# Engineering a nanobody against acylphosphatase

The target was acylphosphatase, a small enzyme that hydrolyzes acyl phosphates. Its binding site lay mainly on two helical stretches bearing both hydrophobic and charged side chains.

Target sequence: MSYCRATIKCYGLVQGVGYRYYCNRSALAIGLTGWVKNCSDSTVELVVEGKRNNIEIILEELKIGPSSANVTKIDIKWGEYKNEFNGFEVRF

Starting nanobody: EVQLVESGGGLVQAGGSLRLSCVASGITIEKRLMAWYRQPPGNERDWVATILRSMTAYADSVKGRFTVSRDNAKNTLYLQMNSLEPEDTATYYCWDNRLNIWGQGTLVTVSS

Modelled complex:
Amino acid sequence: MSYCRATIKCYGLVQGVGYRYYCNRSALAIGLTGWVKNCSDSTVELVVEGKRNNIEIILEELKIGPSSANVTKIDIKWGEYKNEFNGFEVRF
Amino acid sequence: EVQLVESGGGLVQAGGSLRLSCVASGITIEKRLMAWYRQPPGNERDWVATILRSMTAYADSVKGRFTVSRDNAKNTLYLQMNSLEPEDTATYYCWDNRLNIWGQGTLVTVSS
């Protein structure tokens, strides 16, 4: 079972709609560590670490989002697991 | 109206087993991320187990003893609990991530 790292960028109506809280509860319920933040370009960025399959699961949840969100595109950059995080948090 | 209704709780001796059910209505649970949480008396609600399709994840305290599963034809989520300990005593809740909704809970009491 391989552990991975991913940087994820979410596009669309994703700020001010509860999306970061959705990301946070999804990551905690999948056992992923990392963080999520709003970006100045109106996107949401995540860095996640965990098992490859669990990261693939959160990608599916991120495409959905809460009912008030409208996710139009998700970009992902895979990277090497660093065991950098102790939990999952919302950042600024 | 969307509802999650848990059942199967009760009193069981330590070392015993129980299977909890969560029947969903108003949503189809196939392909949804769903979870079991529990709230021990006087404590906060703790994560227990998660399922999405065939993928599962478990809290360390229950790994190897509890199994989450789903019957899509019955639109029902299950939690099989084996080797129960008094520390497993709690109200168990079914939860849907997409809607962030909870069931009413089913009480499990494990006696020594």

All structures and binding effects described here came from computation, not measurement. Residues are numbered sequentially along each chain, not by an antibody convention.

The binder initially met the target through its three complementarity-determining regions (CDRs) and framework Trp47. Each variant was made from the best design so far, the incumbent, and replaced it only if predicted to bind better.

## 1. A57V

Binder Ala57, in CDR2, only grazed target Ile30. The verdict on A57V was improved predicted binding, and it became the incumbent. Valine packed against target Asn54, although binder Thr50 lost its packing on target Ala29. The larger side chain probably filled spare room.

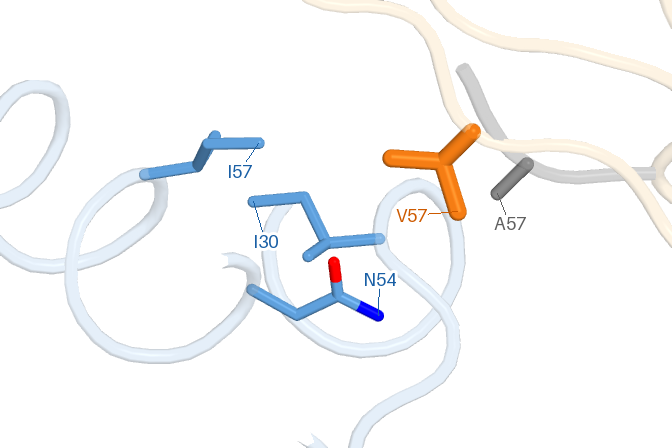
A57V is shown with the old side chain gray, the new one orange, and target Ile30, Asn54 and Ile57 blue. In every panel, a dashed line is a polar contact in that particular model; the discussion ignores those that don't recur across predictions.

## 2. N97L/R98L

In the binder's CDR3, Asn97 hydrogen-bonded to target Arg25, Ser26 and Glu61, and Arg98 lay against target Ile64. Both made backbone hydrogen bonds to Arg25. Relative to the incumbent, N97L/R98L was predicted to strongly disfavor complex formation. No reliable binding geometry emerged. Lost polar bonds were a plausible cause, but neither mutation was isolated here.

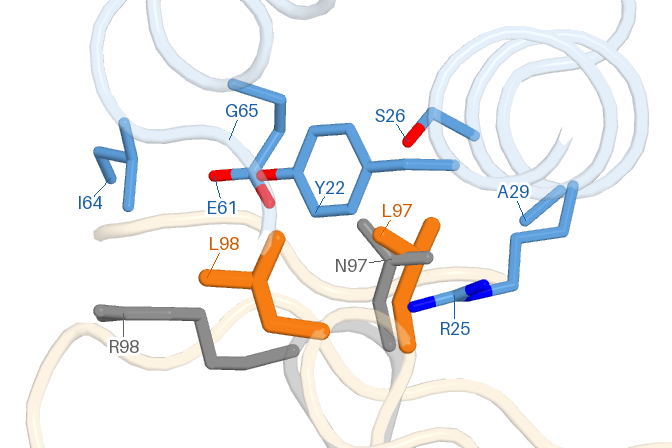
N97L/R98L is overlaid on the incumbent's pose near target Arg25, Ser26, Glu61 and Ile64.

## 3. T50A

Binder Thr50, in CDR2, hydrogen-bonded to the backbone of target Ala29. For the T50A variant, binding was expected to be weaker than the incumbent's. Alanine scarcely reached Ala29, and the missing hydroxyl probably accounted for the loss.

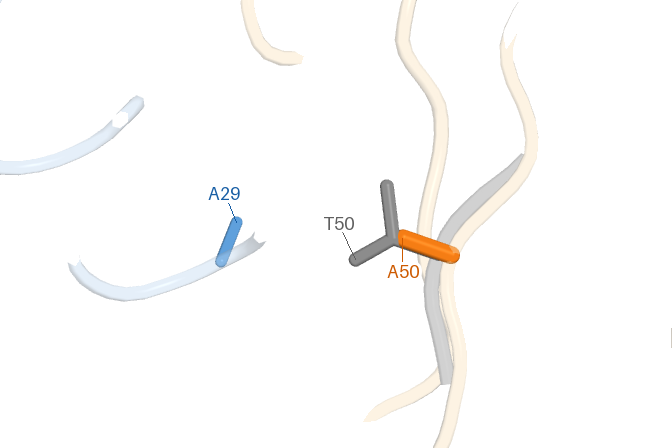
T50A is shown beside target Ala29.

## 4. N100Q

Binder Asn100, in CDR3, rested against target Arg25. The N100Q form was predicted to grip the target far less tightly. It could not be placed with confidence, so no contacts explained why an extra methylene group cost so much.

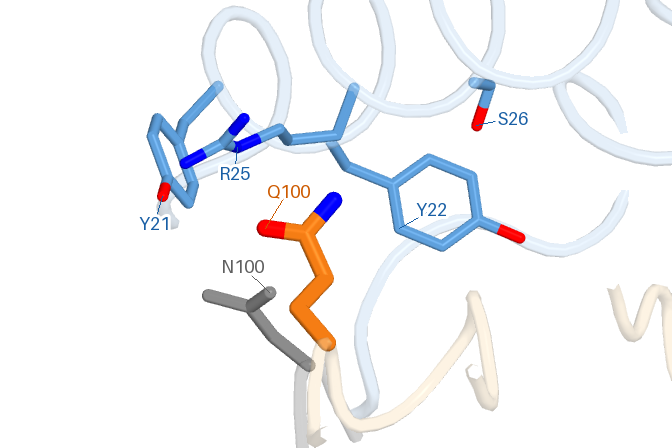
N100Q is shown with target Tyr21, Tyr22, Arg25 and Ser26.

## 5. L52R

In the incumbent's CDR2, Leu52 packed against target Glu61. The computed verdict on L52R was improved binding, and the mutation was kept. Arginine preserved that packing and added a salt bridge to Glu61. Its charged tip likely suited the carboxylate better than leucine's hydrocarbon had.

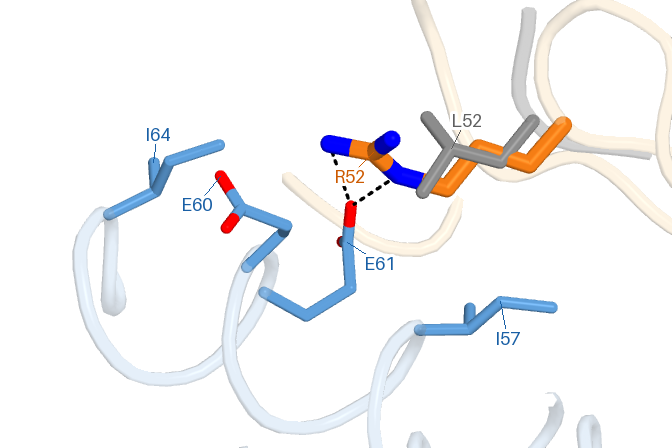
L52R is shown with target Ile57, Glu60, Glu61 and Ile64.

## 6. M34T/M55N

Binder Met34, in CDR1, had no persistent target contact, while Met55, in CDR2, touched target Asn53 and Ile57. Relative to the incumbent, M34T/M55N was predicted to favor complex formation, and both mutations were carried forward.

Thr34 likewise made no lasting contact, and Asn55 retained only Ile57. Elsewhere, binder Trp47 gained packing on target Gly31, and binder Val57 regained a lapsed contact with target Asn54. The binder may have settled differently, but neither mutation could be credited alone.

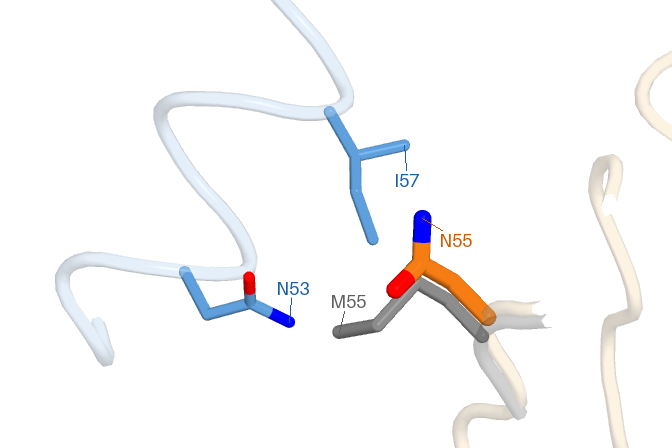
M55N is shown with target Asn53 and Ile57.

## 7. R52G

Binder Arg52 packed against target Glu61 and paired with its charge. For the R52G variant, expected binding was weaker than the incumbent's. Glycine made no stable target contact. Binder Asn97 gained packing on target Ser26, while binder Trp47 lost target Gly31. Removing arginine's packing and salt bridge was the likely cost.

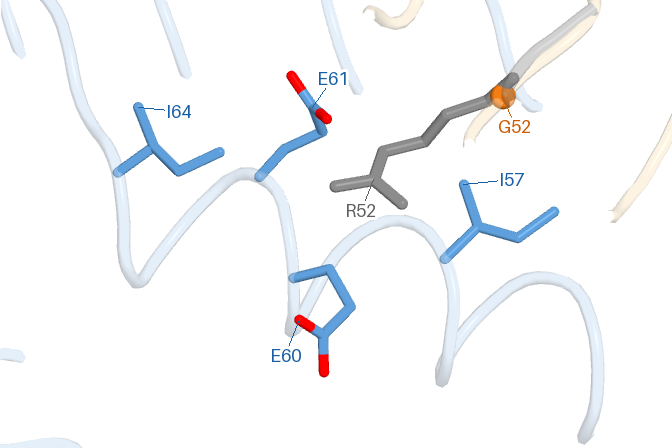
R52G is shown with target Ile57, Glu60, Glu61 and Ile64.

## 8. R52Q

A neutral amide replaced binder Arg52, the salt-bridge partner of target Glu61. The R52Q form was modelled to grip about as tightly, so the incumbent stood. Glutamine packed against target Ile57 and hydrogen-bonded to its backbone and to Glu61. Binder Arg53 also gained packing and a salt bridge with target Glu60. Together, these interactions apparently offset the lost ion pair.

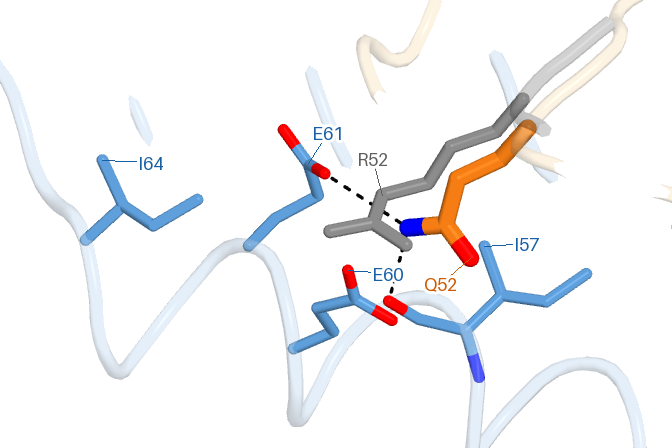
R52Q is shown with target Ile57, Glu60, Glu61 and Ile64.

## 9. L33K

Binder Leu33, in CDR1, sat against target Ile30 and Glu61. The verdict on L33K was greatly reduced predicted binding. No dependable model of the complex resulted. Although Glu61 offered an opposite charge, burying lysine's ammonium group beside Ile30 may have cost more than ion pairing could repay.

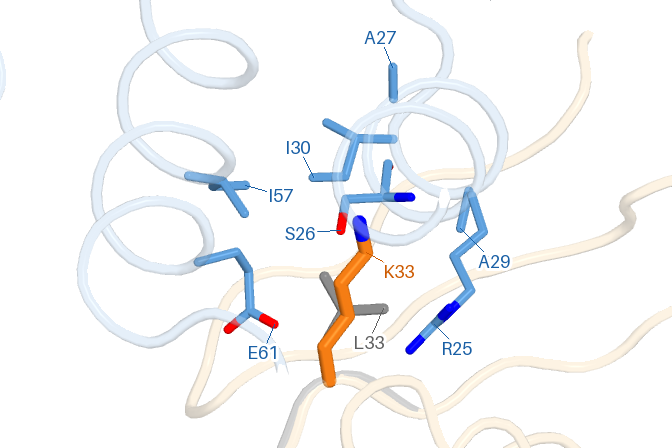
L33K is overlaid on the incumbent's pose near target Ala29, Ile30, Ile57 and Glu61.

## 10. L33N/N55Q

Binder Leu33 contacted target Ile30 and Glu61, and binder Asn55 contacted target Ile57. Relative to the incumbent, L33N/N55Q was computed to disfavor complex formation severely. The binder's placement was uncertain. This fitted a need for hydrophobic packing at position 33, although N55Q could have contributed.

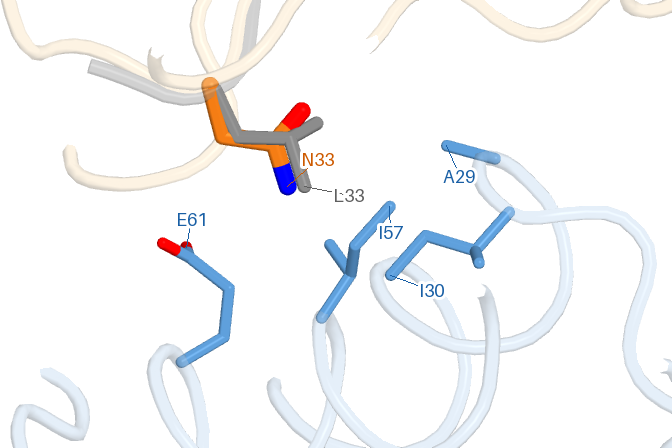
L33N is overlaid on the incumbent's pose near target Ala29, Ile30, Ile57 and Glu61.

## 11. R52Y

Tyrosine replaced binder Arg52, which had paired with target Glu61. For the R52Y variant, binding was expected to fall below the incumbent's. The new side chain lay against target Ile57 and Glu60, and binder Val57 lost target Asn54. Aromatic packing seemed a poor substitute for a polar bond to Glu61.

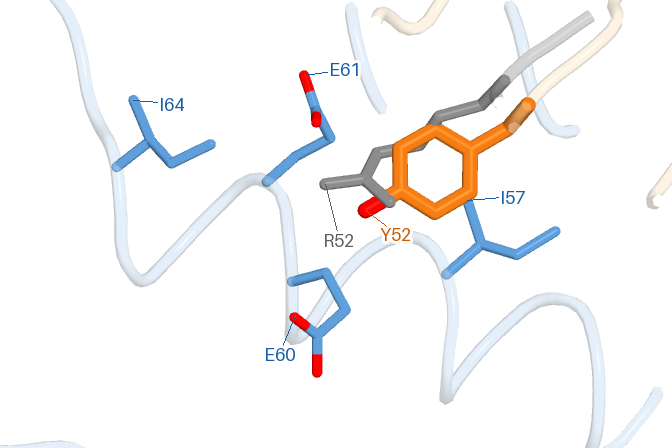
R52Y is shown with target Ile57, Glu60, Glu61 and Ile64.

## 12. N100D

Binder Asn100, which leaned on target Arg25, became the similarly shaped aspartate. The N100D form was predicted to hold the target about as tightly, and was not adopted. Aspartate kept the packing and added a salt bridge to Arg25. The cost of stripping water from the charges may have cancelled their attraction.

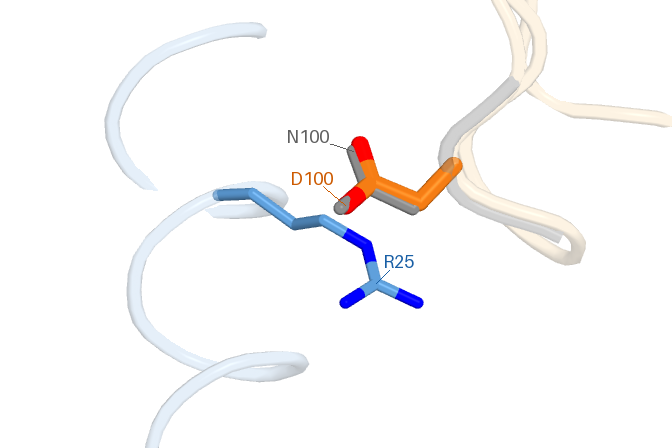
N100D is shown beside target Arg25.

## 13. R98K/N100Q

Binder Arg98 made a backbone hydrogen bond to target Arg25, touched target Ile64 and bonded to the backbone of target Gly65. Binder Asn100 packed against Arg25. The computed verdict on R98K/N100Q was reduced binding.

Lys98 kept only Ile64, while Gln100 touched target Tyr21 and Arg25. Binder Arg52 gained packing on target Glu60, but binder Asn97 lost its hydrogen bonds to Arg25. Disruption around Arg25 was the likely cause, consistent with the poor showing of N100Q alone.

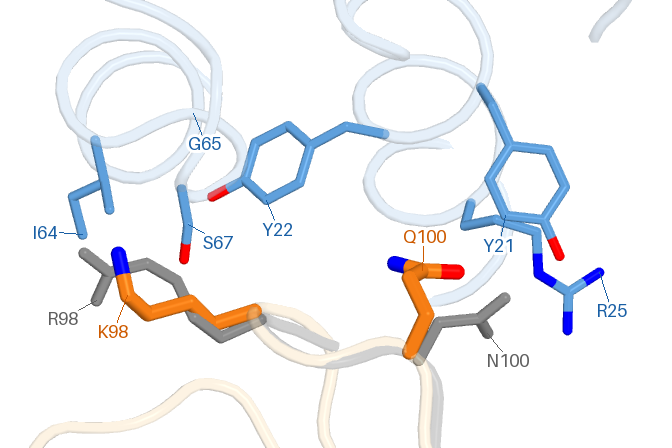
R98K/N100Q is shown with target Tyr21, Arg25, Ile64 and Gly65.

## 14. R98L

Leucine replaced binder Arg98, which had contacted target Arg25, Ile64 and Gly65. Relative to the incumbent, R98L left predicted complex formation essentially unaffected, and arginine stayed. Only the backbone hydrogen bond to Arg25 survived, suggesting that arginine's side-chain contacts were dispensable. This pointed to N97L as the main liability in variant 2.

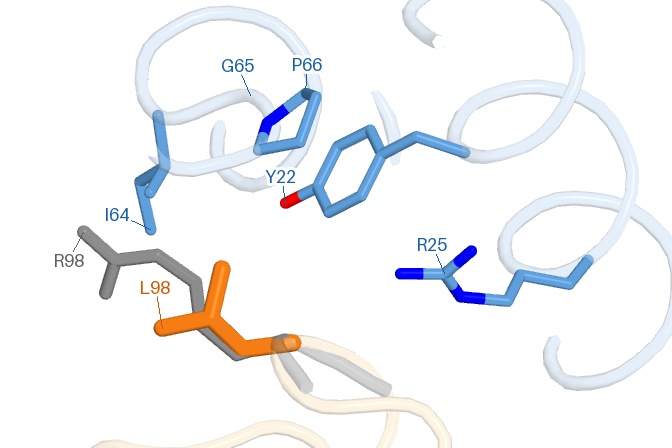
R98L is shown with target Tyr22, Arg25, Ile64 and Gly65.

## 15. R52K/N97S

Binder Arg52 paired with target Glu61, and binder Asn97 bonded to target Arg25, Ser26 and Glu61. For the R52K/N97S variant, expected binding was far weaker than the incumbent's.

Lys52 touched target Ile57 and formed salt bridges with target Glu60 and Glu61. Binder Arg53 also paired with Glu60, binder Arg98 reached target Tyr22, and binder Trp47 lost target Gly31. Ser97 kept the backbone bond to Arg25, but its side chain bonded only to Ser26. That thinner network probably outweighed the added salt bridges, though neither mutation was tested alone.

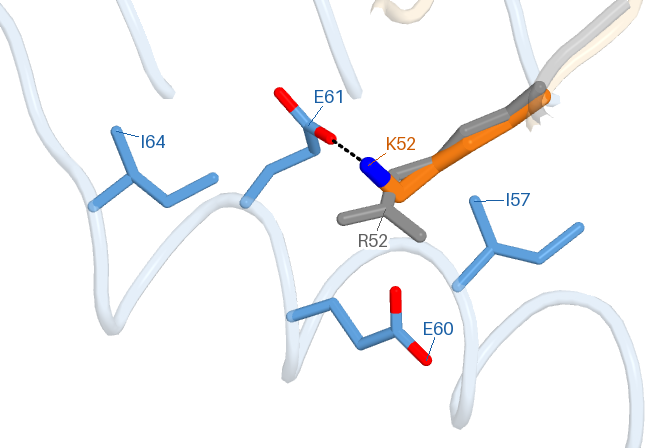
R52K is shown with target Ile57, Glu60, Glu61 and Ile64.

## 16. T50L

Leucine replaced binder Thr50, a hydrogen-bond partner of the target's Ala29 backbone. The T50L form was modelled to grip much less tightly. Leucine lost that bond and packed against target Ile30. Binder Arg52 gained target Glu60, while binder Trp47 lost target Gly31. As with alanine, the missing hydroxyl probably mattered, and extra bulk may have compounded the loss.

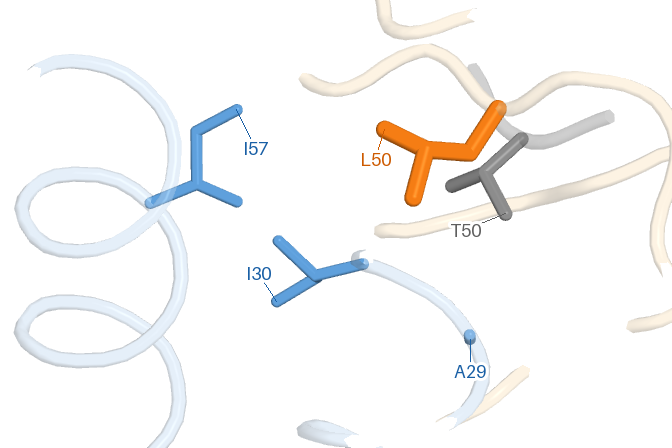
T50L is shown with target Ala29, Ile30 and Ile57.

## 17. R52F

Binder Arg52, salt-bridged to target Glu61, became phenylalanine. The verdict on R52F was reduced predicted binding. Like tyrosine, it lay against target Ile57 and Glu60, and probably suffered from failing to engage Glu61.

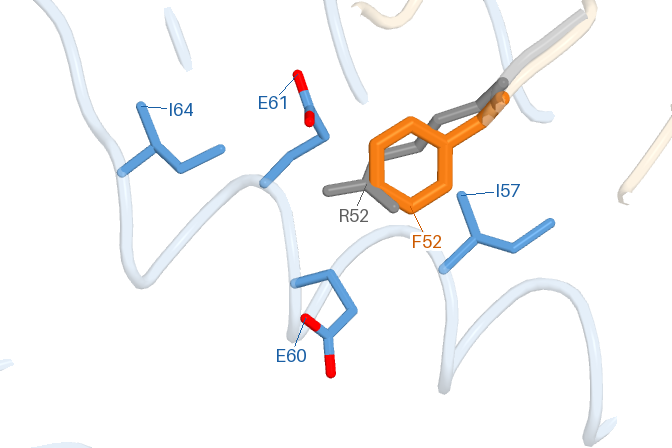
R52F is shown with target Ile57, Glu60, Glu61 and Ile64.

## The final design

The best design was variant 6, carrying M34T/L52R/M55N/A57V. It was predicted to bind far better than the starting nanobody, and its interface was modelled with confidence.

Final sequence: EVQLVESGGGLVQAGGSLRLSCVASGITIEKRLTAWYRQPPGNERDWVATIRRSNTVYADSVKGRFTVSRDNAKNTLYLQMNSLEPEDTATYYCWDNRLNIWGQGTLVTVSS

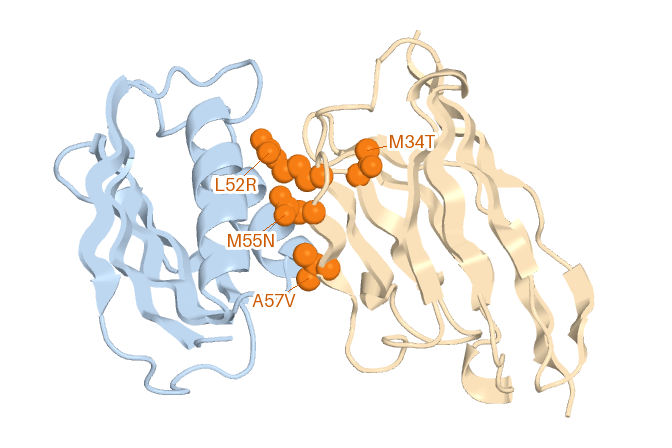
The final complex is shown with the target pale blue, the binder pale orange and the mutated side chains as orange spheres.

## What this target wants from a binder

The predictions favored hydrophobic packing around target Ala29 and Ile30, supplied by binder Leu33, Val57, Trp47 and Trp95, although the tryptophans were never varied. They also favored well-fitted polar groups on the binder: a small hydroxyl at position 50 for the Ala29 backbone, arginine or glutamine at 52 for target Glu61, and probably asparagine at 97 for target Arg25, Ser26 and Glu61. Binder position 100 accepted the short asparagine or aspartate, while 98 tolerated leucine with its backbone bond intact. Binder Thr34 and Asn55 were supported only as a pair.

The predictions argued against charged or polar replacements for binder Leu33, nonpolar residues at 50, glycine or aromatic rings at 52, and glutamine at 100. They favored preserving the hydrogen bonds to target Arg25, Ala29 and Glu61 over simply adding salt bridges.